Substitutions in a nanobody against a CsgH-like protein

The target is a CsgH-like domain-containing protein from Devosiaceae, possibly a single domain of it: MNCDIVKVETPSSIELVGKVSSSEPAEGSYHFVIEKQGPSGRSDITQSGDFLIGAGDGEEEVGRVTLDMDPSAFYVAHLVIEWNGGEIDCRYDSRN

The starting nanobody, numbered sequentially rather than by an antibody scheme: EVQLVESGGGLVQAGGSLRLSCVASGITLDGLLMAWYRQPPGNERDWVATIDGDDEIYADSVKGRFTVSRDNAKNTLYLQMNSLEPEDTATYYCWDAFTNIWGQGTLVTVSS

The two are predicted to dock like this:
């Protein structure tokens, strides 16, 4: 079980996408937490839900957050994945 | 320079309670995305709880027993641990997302 957070750019926005992958079928839950820091202060976004990776699927999207284009802001994120085999987390920092 | 210093660990009997503290310097903790992790002896570091603004999330193994909180006046993150079990034995670390800084850890030992 692995997780990742990827940035996807569109002409008018930036999206952070949480992903979970497994070589074996799995199901579980996720928490995707994003904090944006900018000149006007901080804002928080949380998405949670369940996921299922079937035989042959390999990877699933577990969250997608759309962020405004704001060149003076930065953001960090934390994705937590839980299933009957344990838990994992991965982290993202827009300044890297 | 940013530092996180954990304290409050110790030896406690099963069923007991402890409150861990994580004192920050060089950064103001107010509203930050922060988390507690633990590393049981001989095992990998596991996620325990996350706090971000008003949101709190917990690992299933500690839900209902542990509470994460923040005191902005003291620039301190807390982990209140109740109904402790021997499997809660670990070194506990606090982590700050914006600096990616970890504390040195505080050891909690729960005896049966």
């Amino acid at each position: 079980m692995n997780c990742d957070i990827v940035k996807v750019e569109t002409p008018s926005s930036i999206e952070l996408v949480g992903k979970v992958s497994s070589s074996e079928p799995a199901e579980g839950s996720y928490h995707f937490v994003i904090e944006k820091q900018g000149p006007s202060g901080r804002s928080d976004i949380t998405q949670s839900g369940d996921f299922l990776i079937g035989a042959g699927d390999g990877e699933e999207e577990v969250g997608r957050v759309t962020l405004d284009m704001d060149p003076s802001a930065f953001y960090v994120a934390h994705l937590v994945i839980e299933w009957n085999g344990g838990e994992i987390d991965c982290r993202y920092d827009s300044r890297n | 320079e940013v530092q996180l210093v954990e304290s409050g660990g110790g030896l406690v009997q099963a069923g007991g309670s402890l409150r861990l503290s994580c004192v920050a310097s060089g950064i103001t903790l107010d509203g930050l995305l922060m988390a507690w992790y633990r590393q049981p002896p001989g095992n990998e570091r596991d996620w325990v709880a996350t706090i971000d603004g008003d949101d709190e999330i917990y690992a299933d193994s500690v839900k209902g027993r542990f509470t994460v909180s923040r005191d902005n006046a003291k620039n301190t993150l807390y982990l209140q641990m109740n109904s402790l079990e021997p499997e809660d034995t670990a070194t506990y670390y606090c982590w700050d997302a914006f600096t990616n800084i970890w504390g040195q850890g505080t050891l909690v030992t729960v005896s049966s």

All structures and changes in binding here are computed predictions, with nothing observed experimentally.

The first candidate has histidine in place of Ala97, a CDR3 residue resting against the target's Val76. Predicted binding is far weaker, and no reliable bound arrangement emerges. A bulky, polar ring probably fits poorly here. The starting design remains the baseline.

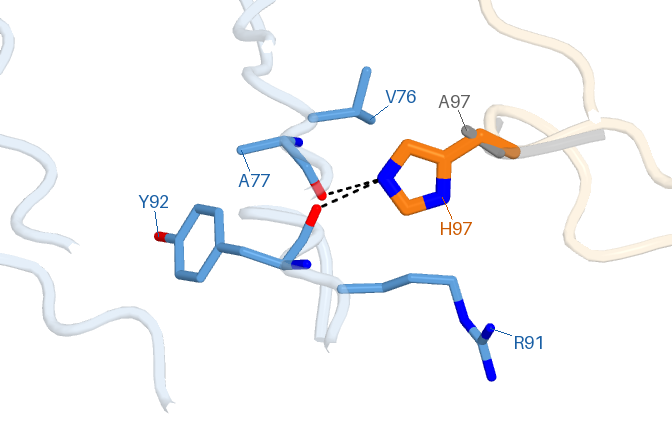
Histidine (orange) in place of Ala97 (gray), with target residues including Val76 and Arg91 in blue. Dashes in these pictures mark polar contacts in a single prediction; only those that persist from model to model count as bonds in the text.

Next comes isoleucine in place of Asp52 in CDR2. The aspartate touches the target's Val33 and Asp44, with its negative charge close to both Asp44 and Glu35. This substitution is predicted to boost binding. Ile52 packs against all of these residues, so the likely benefit is trading charge repulsion for nonpolar contact. This becomes the baseline.

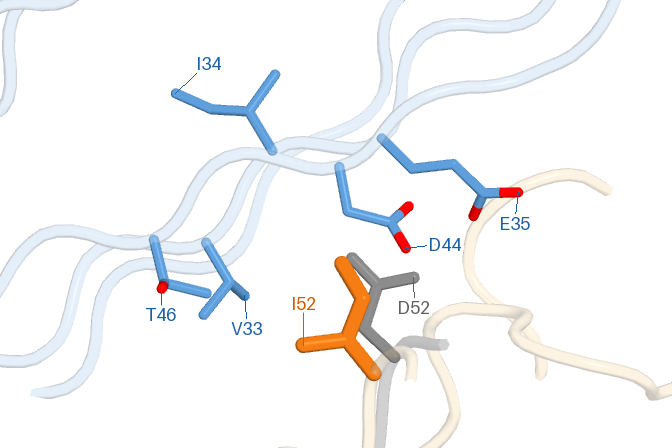
Isoleucine in place of Asp52, beside target Val33, Glu35 and Asp44.

Aspartate in place of Asn100 alters a CDR3 residue with no lasting hold on the target. Predicted binding is essentially unchanged. The aspartate finds no partner either, which probably explains the indifference, and it is not kept.

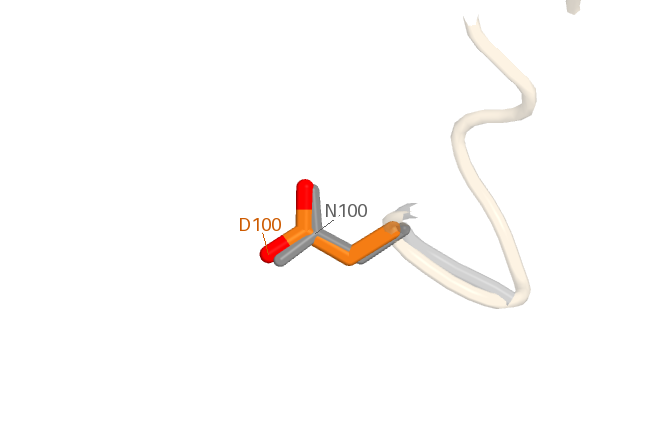
Aspartate in place of Asn100, with no target residue near enough to draw.

Phe98 in CDR3 lies against the target's Gln37, Phe74 and Arg95, and its backbone hydrogen-bonds to Arg95. With isoleucine in its place, the modelled interface improves. Ile98 keeps that bond and the contacts with Gln37 and Phe74, while its packing shifts from Arg95 to Glu35. A compact side chain that branches near the backbone may sit better here than a ring. Ile98 joins the baseline.

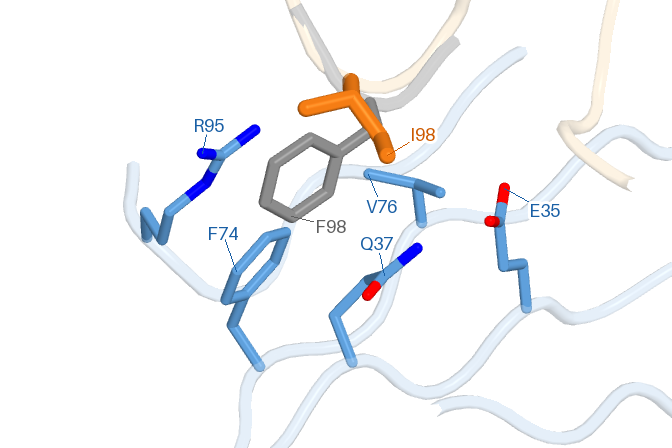
Isoleucine in place of Phe98, among target Glu35, Gln37, Phe74 and Arg95.

One candidate combines valine in place of Leu32 in CDR1 with valine in place of Thr50 and threonine in place of Ile57 in CDR2. On the target, Leu32 grazes Glu35, Gln37 and Arg42, Thr50 touches and hydrogen-bonds to His78, and Ile57 leans on His31. The modelled interface deteriorates sharply, so the set is dropped. The new residues keep similar neighbors, but Val50 has no hydroxyl to bond with His78. That loss is a plausible cause, though it cannot be separated from the other changes.

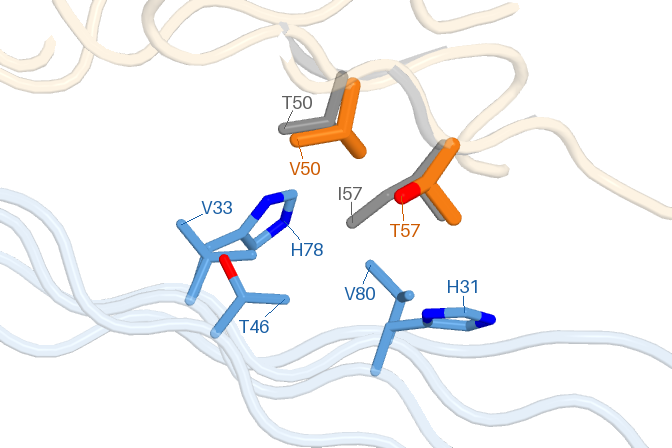
Threonine in place of Ile57 and valine in place of Thr50, near target His31 and His78.

In CDR1, arginine goes in place of both Asp30 and Leu33. Asp30 only brushes the target's Arg42, whereas Leu33 packs against Val33, Glu35, Ala77 and His78 and makes a backbone hydrogen bond to Glu35. The pair is predicted to diminish binding greatly, leaving no dependable pose, and is discarded. Forcing a long, charged side chain into Leu33's close-packed spot is the likelier problem, but neither substitution is tested alone.

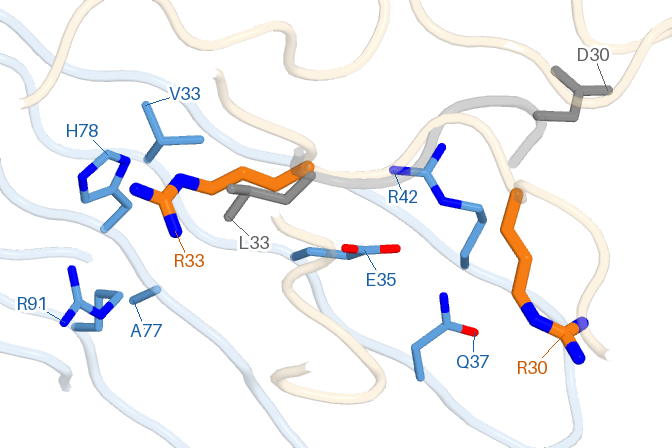
Arginine in place of Asp30 and Leu33, overlaid on the baseline's pose near target Val33, Glu35, Arg42 and His78.

Valine in place of Ala97 revisits the binder's contact with target Val76. Predicted binding holds about level. Val97 instead touches the target's Arg91 and hydrogen-bonds to it through the backbone, while the binder's Tyr37 loses its bond to that arginine. Gains and losses may cancel, and the baseline keeps alanine.

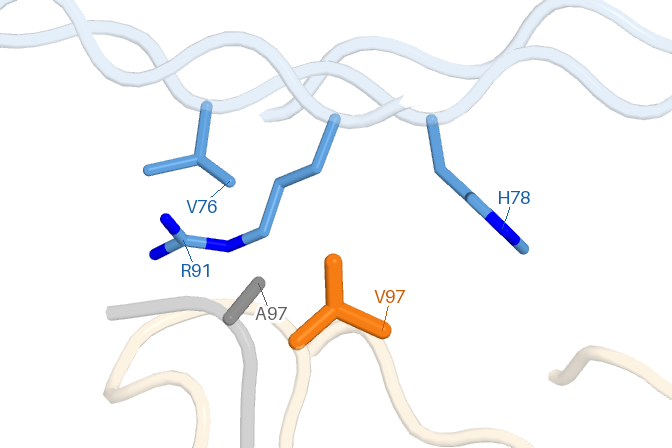
Valine in place of Ala97, near target Val76, His78 and Arg91.

Valine in place of Ile98 shortens the side chain that meets the target's Glu35, Gln37 and Phe74. The modelled interface is neither better nor worse. Val98 loses Glu35 but retains the other contacts and the backbone bond to Arg95, suggesting that the extra carbon matters little. Ile98 stays.

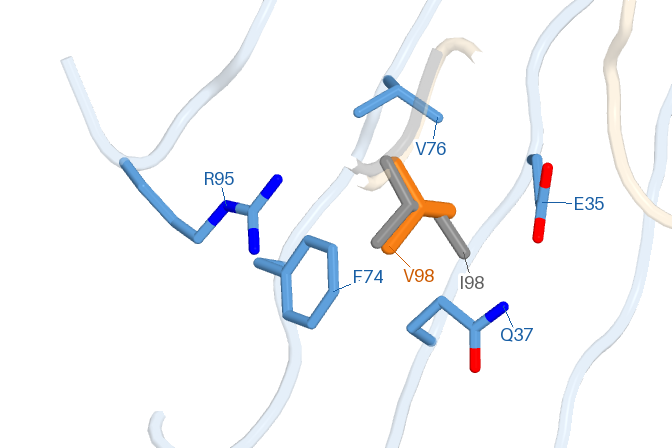
Valine in place of Ile98, facing target Glu35, Gln37 and Phe74.

Gly53 in CDR2 makes only glancing contact with the target's Arg42 and Asp44. With proline in its place, predicted binding is much weaker. Pro53 just skims Asp44, the binder's Gly31 loses its backbone bond to target Arg42, and Ile52 comes away from Glu35. Proline's rigid backbone may distort the loop and its surroundings, so glycine is retained.

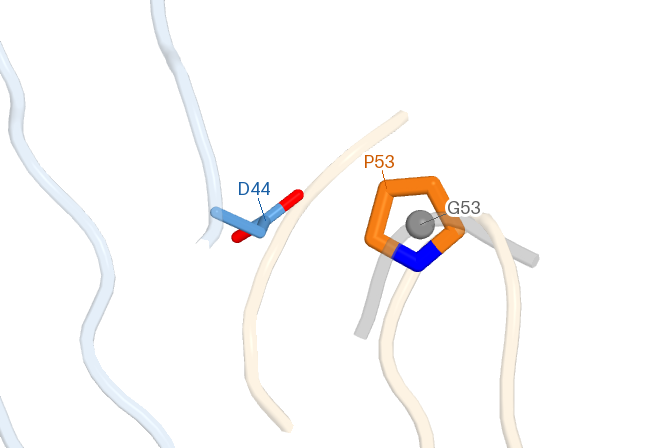
Proline in place of Gly53, next to target Asp44.

Another CDR1 candidate has glutamine in place of Gly31 and arginine in place of Leu32. Gly31 offers a backbone hydrogen bond to the target's Arg42, and Leu32 lightly touches Glu35, Gln37 and Arg42. Predicted binding is stronger. Gln31 keeps the backbone bond, and its side chain also packs against Arg42 and hydrogen-bonds to it, while Arg32 remains peripheral. The fuller grip on Arg42 could explain the gain, although a positive charge near Glu35 might help too. Both enter the baseline.

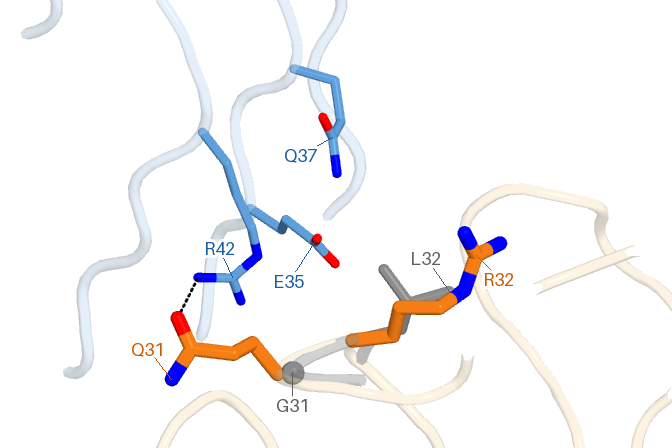
Glutamine in place of Gly31 and arginine in place of Leu32, by target Glu35, Gln37 and Arg42.

Tyrosine in place of Ile57 comes with leucine in place of Ile98. Ile57 contacts the target's His31, and Ile98 contacts Glu35, Gln37 and Phe74. Together they are predicted to diminish binding severely. Tyr57 spreads onto Val33 and Thr46, the binder's Asp55 loses its hydrogen bond to Thr46, and Leu98 trades Phe74 for Val76. Crowding by the ring or a poorer fit of leucine could be responsible, and neither is adopted.

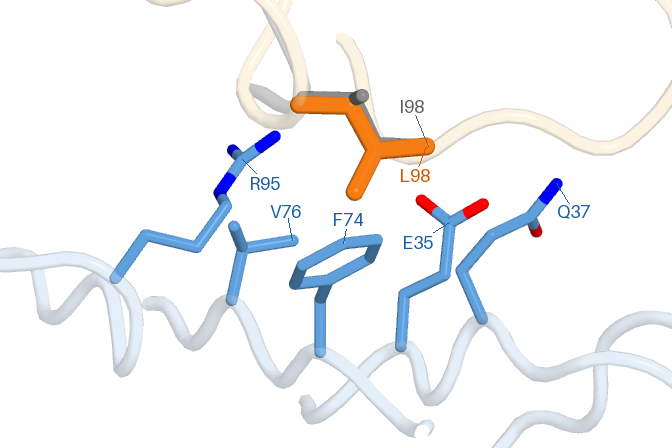
Leucine in place of Ile98, near target Phe74 and Val76.

Aspartate in place of Asn100 returns on the present baseline, where the asparagine still has no steady partner. There is no appreciable change in predicted binding. Asp100 also stays clear of the target and is left out.

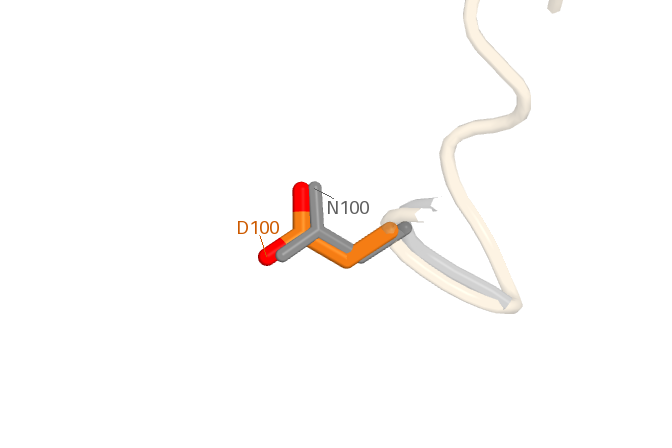
Aspartate in place of Asn100, with no target residue in drawing range.

Valine in place of Ile98 also recurs, with the isoleucine still against target Glu35, Gln37 and Phe74. Predicted binding stays about the same. Val98 keeps only Phe74 and the backbone bond to Arg95, hinting that these are what count here. The baseline is unchanged.

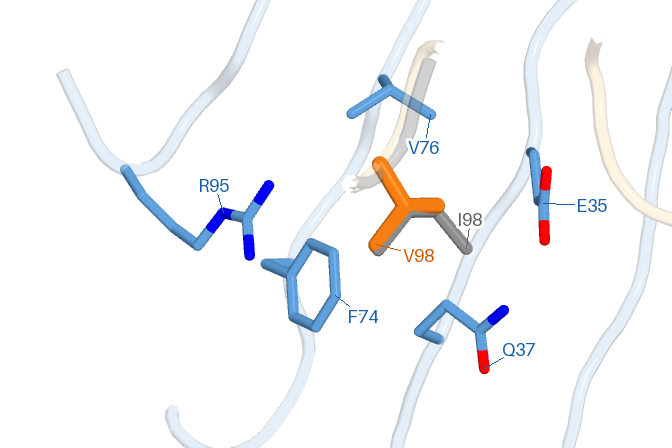
Valine in place of Ile98, shown with target Phe74 and Arg95.

Leucine in place of Ile57 reshapes the side chain lying on the target's His31. The modelled interface is comparable. Leu57 makes the same contact, so either aliphatic shape seems to serve, and isoleucine stays.

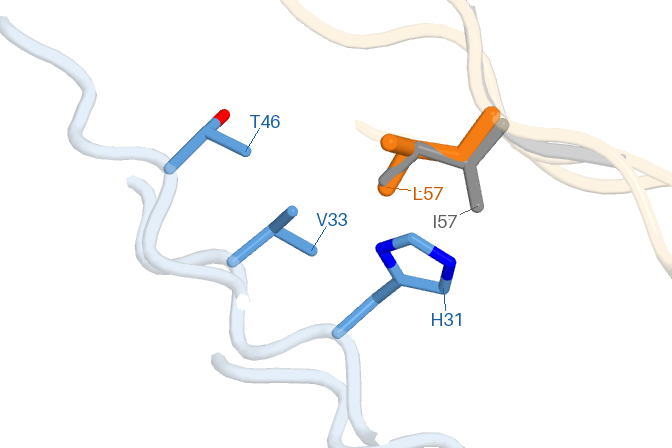
Leucine in place of Ile57, near target His31, Val33 and Thr46.

The next candidate has glycine in place of Gln31, asparagine in place of Thr99 and aspartate in place of Asn100. Gln31 holds the target's Arg42 through backbone and side chain, while the CDR3 pair has no regular contact. The modelled interface deteriorates, and the set is rejected. Gly31 keeps only the backbone bond, and Asn99 and Asp100 engage nothing. Losing the glutamine side chain is the likeliest reason, though it is not isolated.

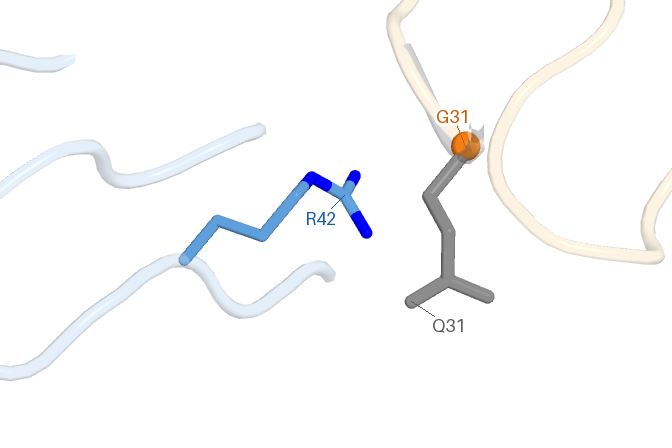
Glycine in place of Gln31, opposite target Arg42.

Leucine in place of Ile98 now appears alone, at the contact with target Glu35, Gln37 and Phe74. It is predicted to diminish binding. Leu98 keeps those contacts and adds Val76, but the binder's Leu33 slips off target Val76 and Ala77. Leucine branches farther from the backbone than isoleucine or valine and may disturb neighboring packing. Ile98 remains.

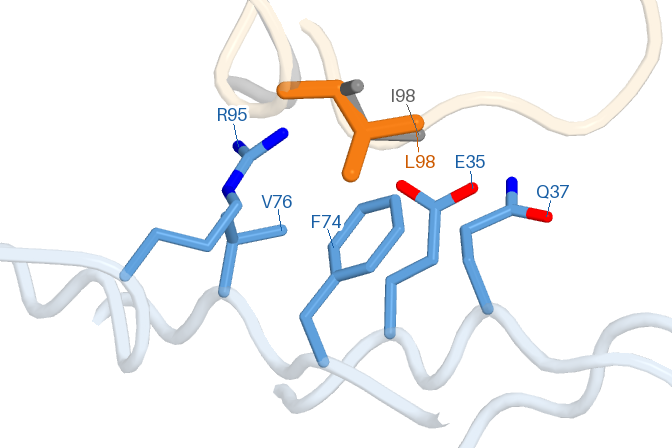
Leucine in place of Ile98, among target Glu35, Gln37, Phe74 and Val76.

Trp95, at the start of CDR3, lies against the target's Arg91. With glutamate in its place, predicted binding is far weaker. Glu95 forms a salt bridge with Arg91, yet the binder's Leu33 and Ala97 both lose contact with target Val76. The broad ring probably supports the surrounding packing in a way a charge pair cannot, and tryptophan is kept.

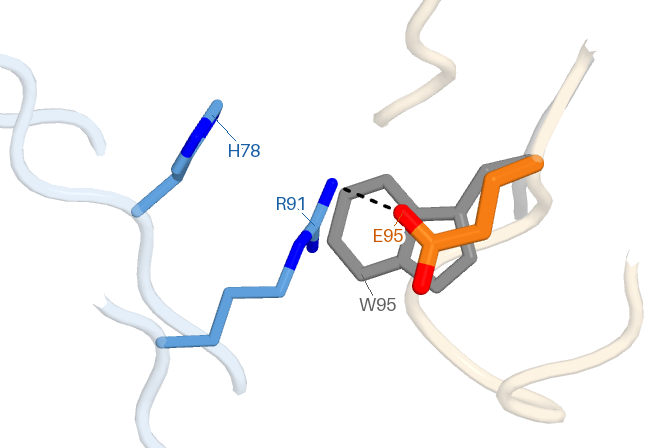
Glutamate in place of Trp95, near target His78 and Arg91.

Phenylalanine in place of Ile98 restores the original residue where isoleucine meets target Glu35, Gln37 and Phe74. Predicted binding is weaker. Phe98 gives up Glu35 and reaches Val76 and Arg95, while the binder's Leu33 again leaves Val76 and Ala77. As with leucine, the shape seems to matter more than extra contact, so Ile98 stands.

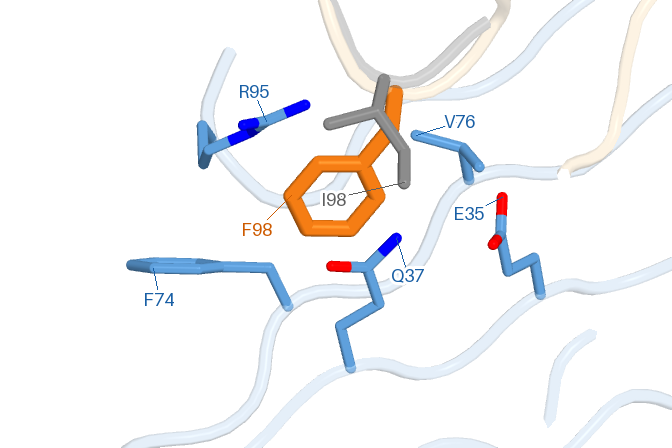
Phenylalanine in place of Ile98, near target Phe74, Val76 and Arg95.

A CDR3 candidate brings together valine in place of Ala97, asparagine in place of Thr99 and aspartate in place of Asn100. Ala97 touches the target's Val76, and the others have no stable contact. The combination is predicted to boost binding and becomes the baseline. Val97 makes a backbone hydrogen bond to the target's Arg91, Asp100 packs against Arg91, and Asn99 brushes Arg91 and Arg95. Val97 and Asp100 each made little difference alone, and Asn99 is never tested singly, so the gain may come from the loop settling jointly around Arg91.

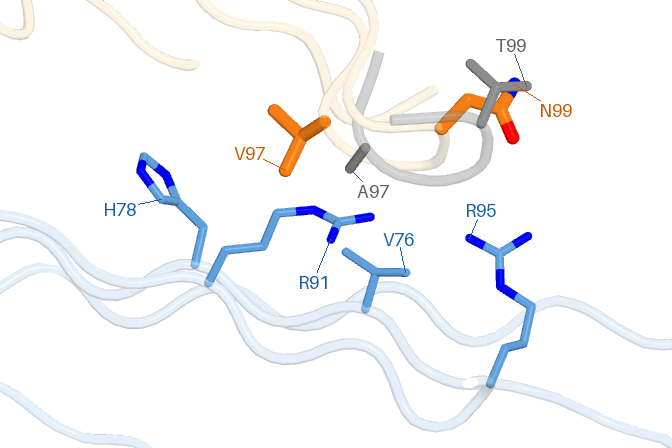
Valine in place of Ala97 and asparagine in place of Thr99, near target Val76, Arg91 and Arg95.

The best design overall carries Gln31, Arg32, Ile52, Val97, Ile98, Asn99 and Asp100. Its interface is modelled with confidence, and its predicted binding is far stronger than at the start.

Its sequence is: EVQLVESGGGLVQAGGSLRLSCVASGITLDQRLMAWYRQPPGNERDWVATIIGDDEIYADSVKGRFTVSRDNAKNTLYLQMNSLEPEDTATYYCWDVINDIWGQGTLVTVSS

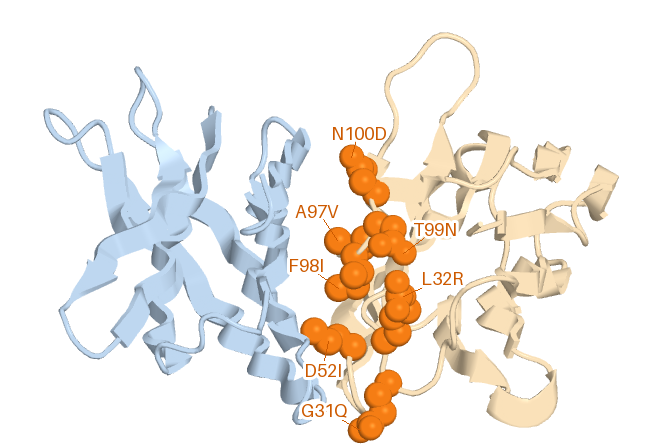
The final complex, with the target pale blue, the binder pale orange and side chains that differ from the start as orange spheres.

Against this target, the predictions favor nonpolar packing across the strands, supported by hydrogen bonds to its arginines. Binder Leu33 and Ile52 cover target Val33 and Glu35, and position 52 does better with an aliphatic side chain than an acid. Position 98 prefers isoleucine or valine against Phe74, with its backbone bonded to Arg95. Position 57 accepts isoleucine or leucine on target His31. Gln31, introduced with Arg32, grips target Arg42, while Trp95, Val97 and Asp100 gather around Arg91. Framework Tyr37, bonded to target His78 and Asp89, and Trp47, against target Val80, also line the interface but are never varied.

The predictions argue against histidine at binder position 97, leucine or phenylalanine at 98, proline at 53, and giving up Trp95 for a salt bridge. Leu33 and Thr50 are best left alone and tyrosine at 57 treated cautiously, though that evidence comes only from combined substitutions.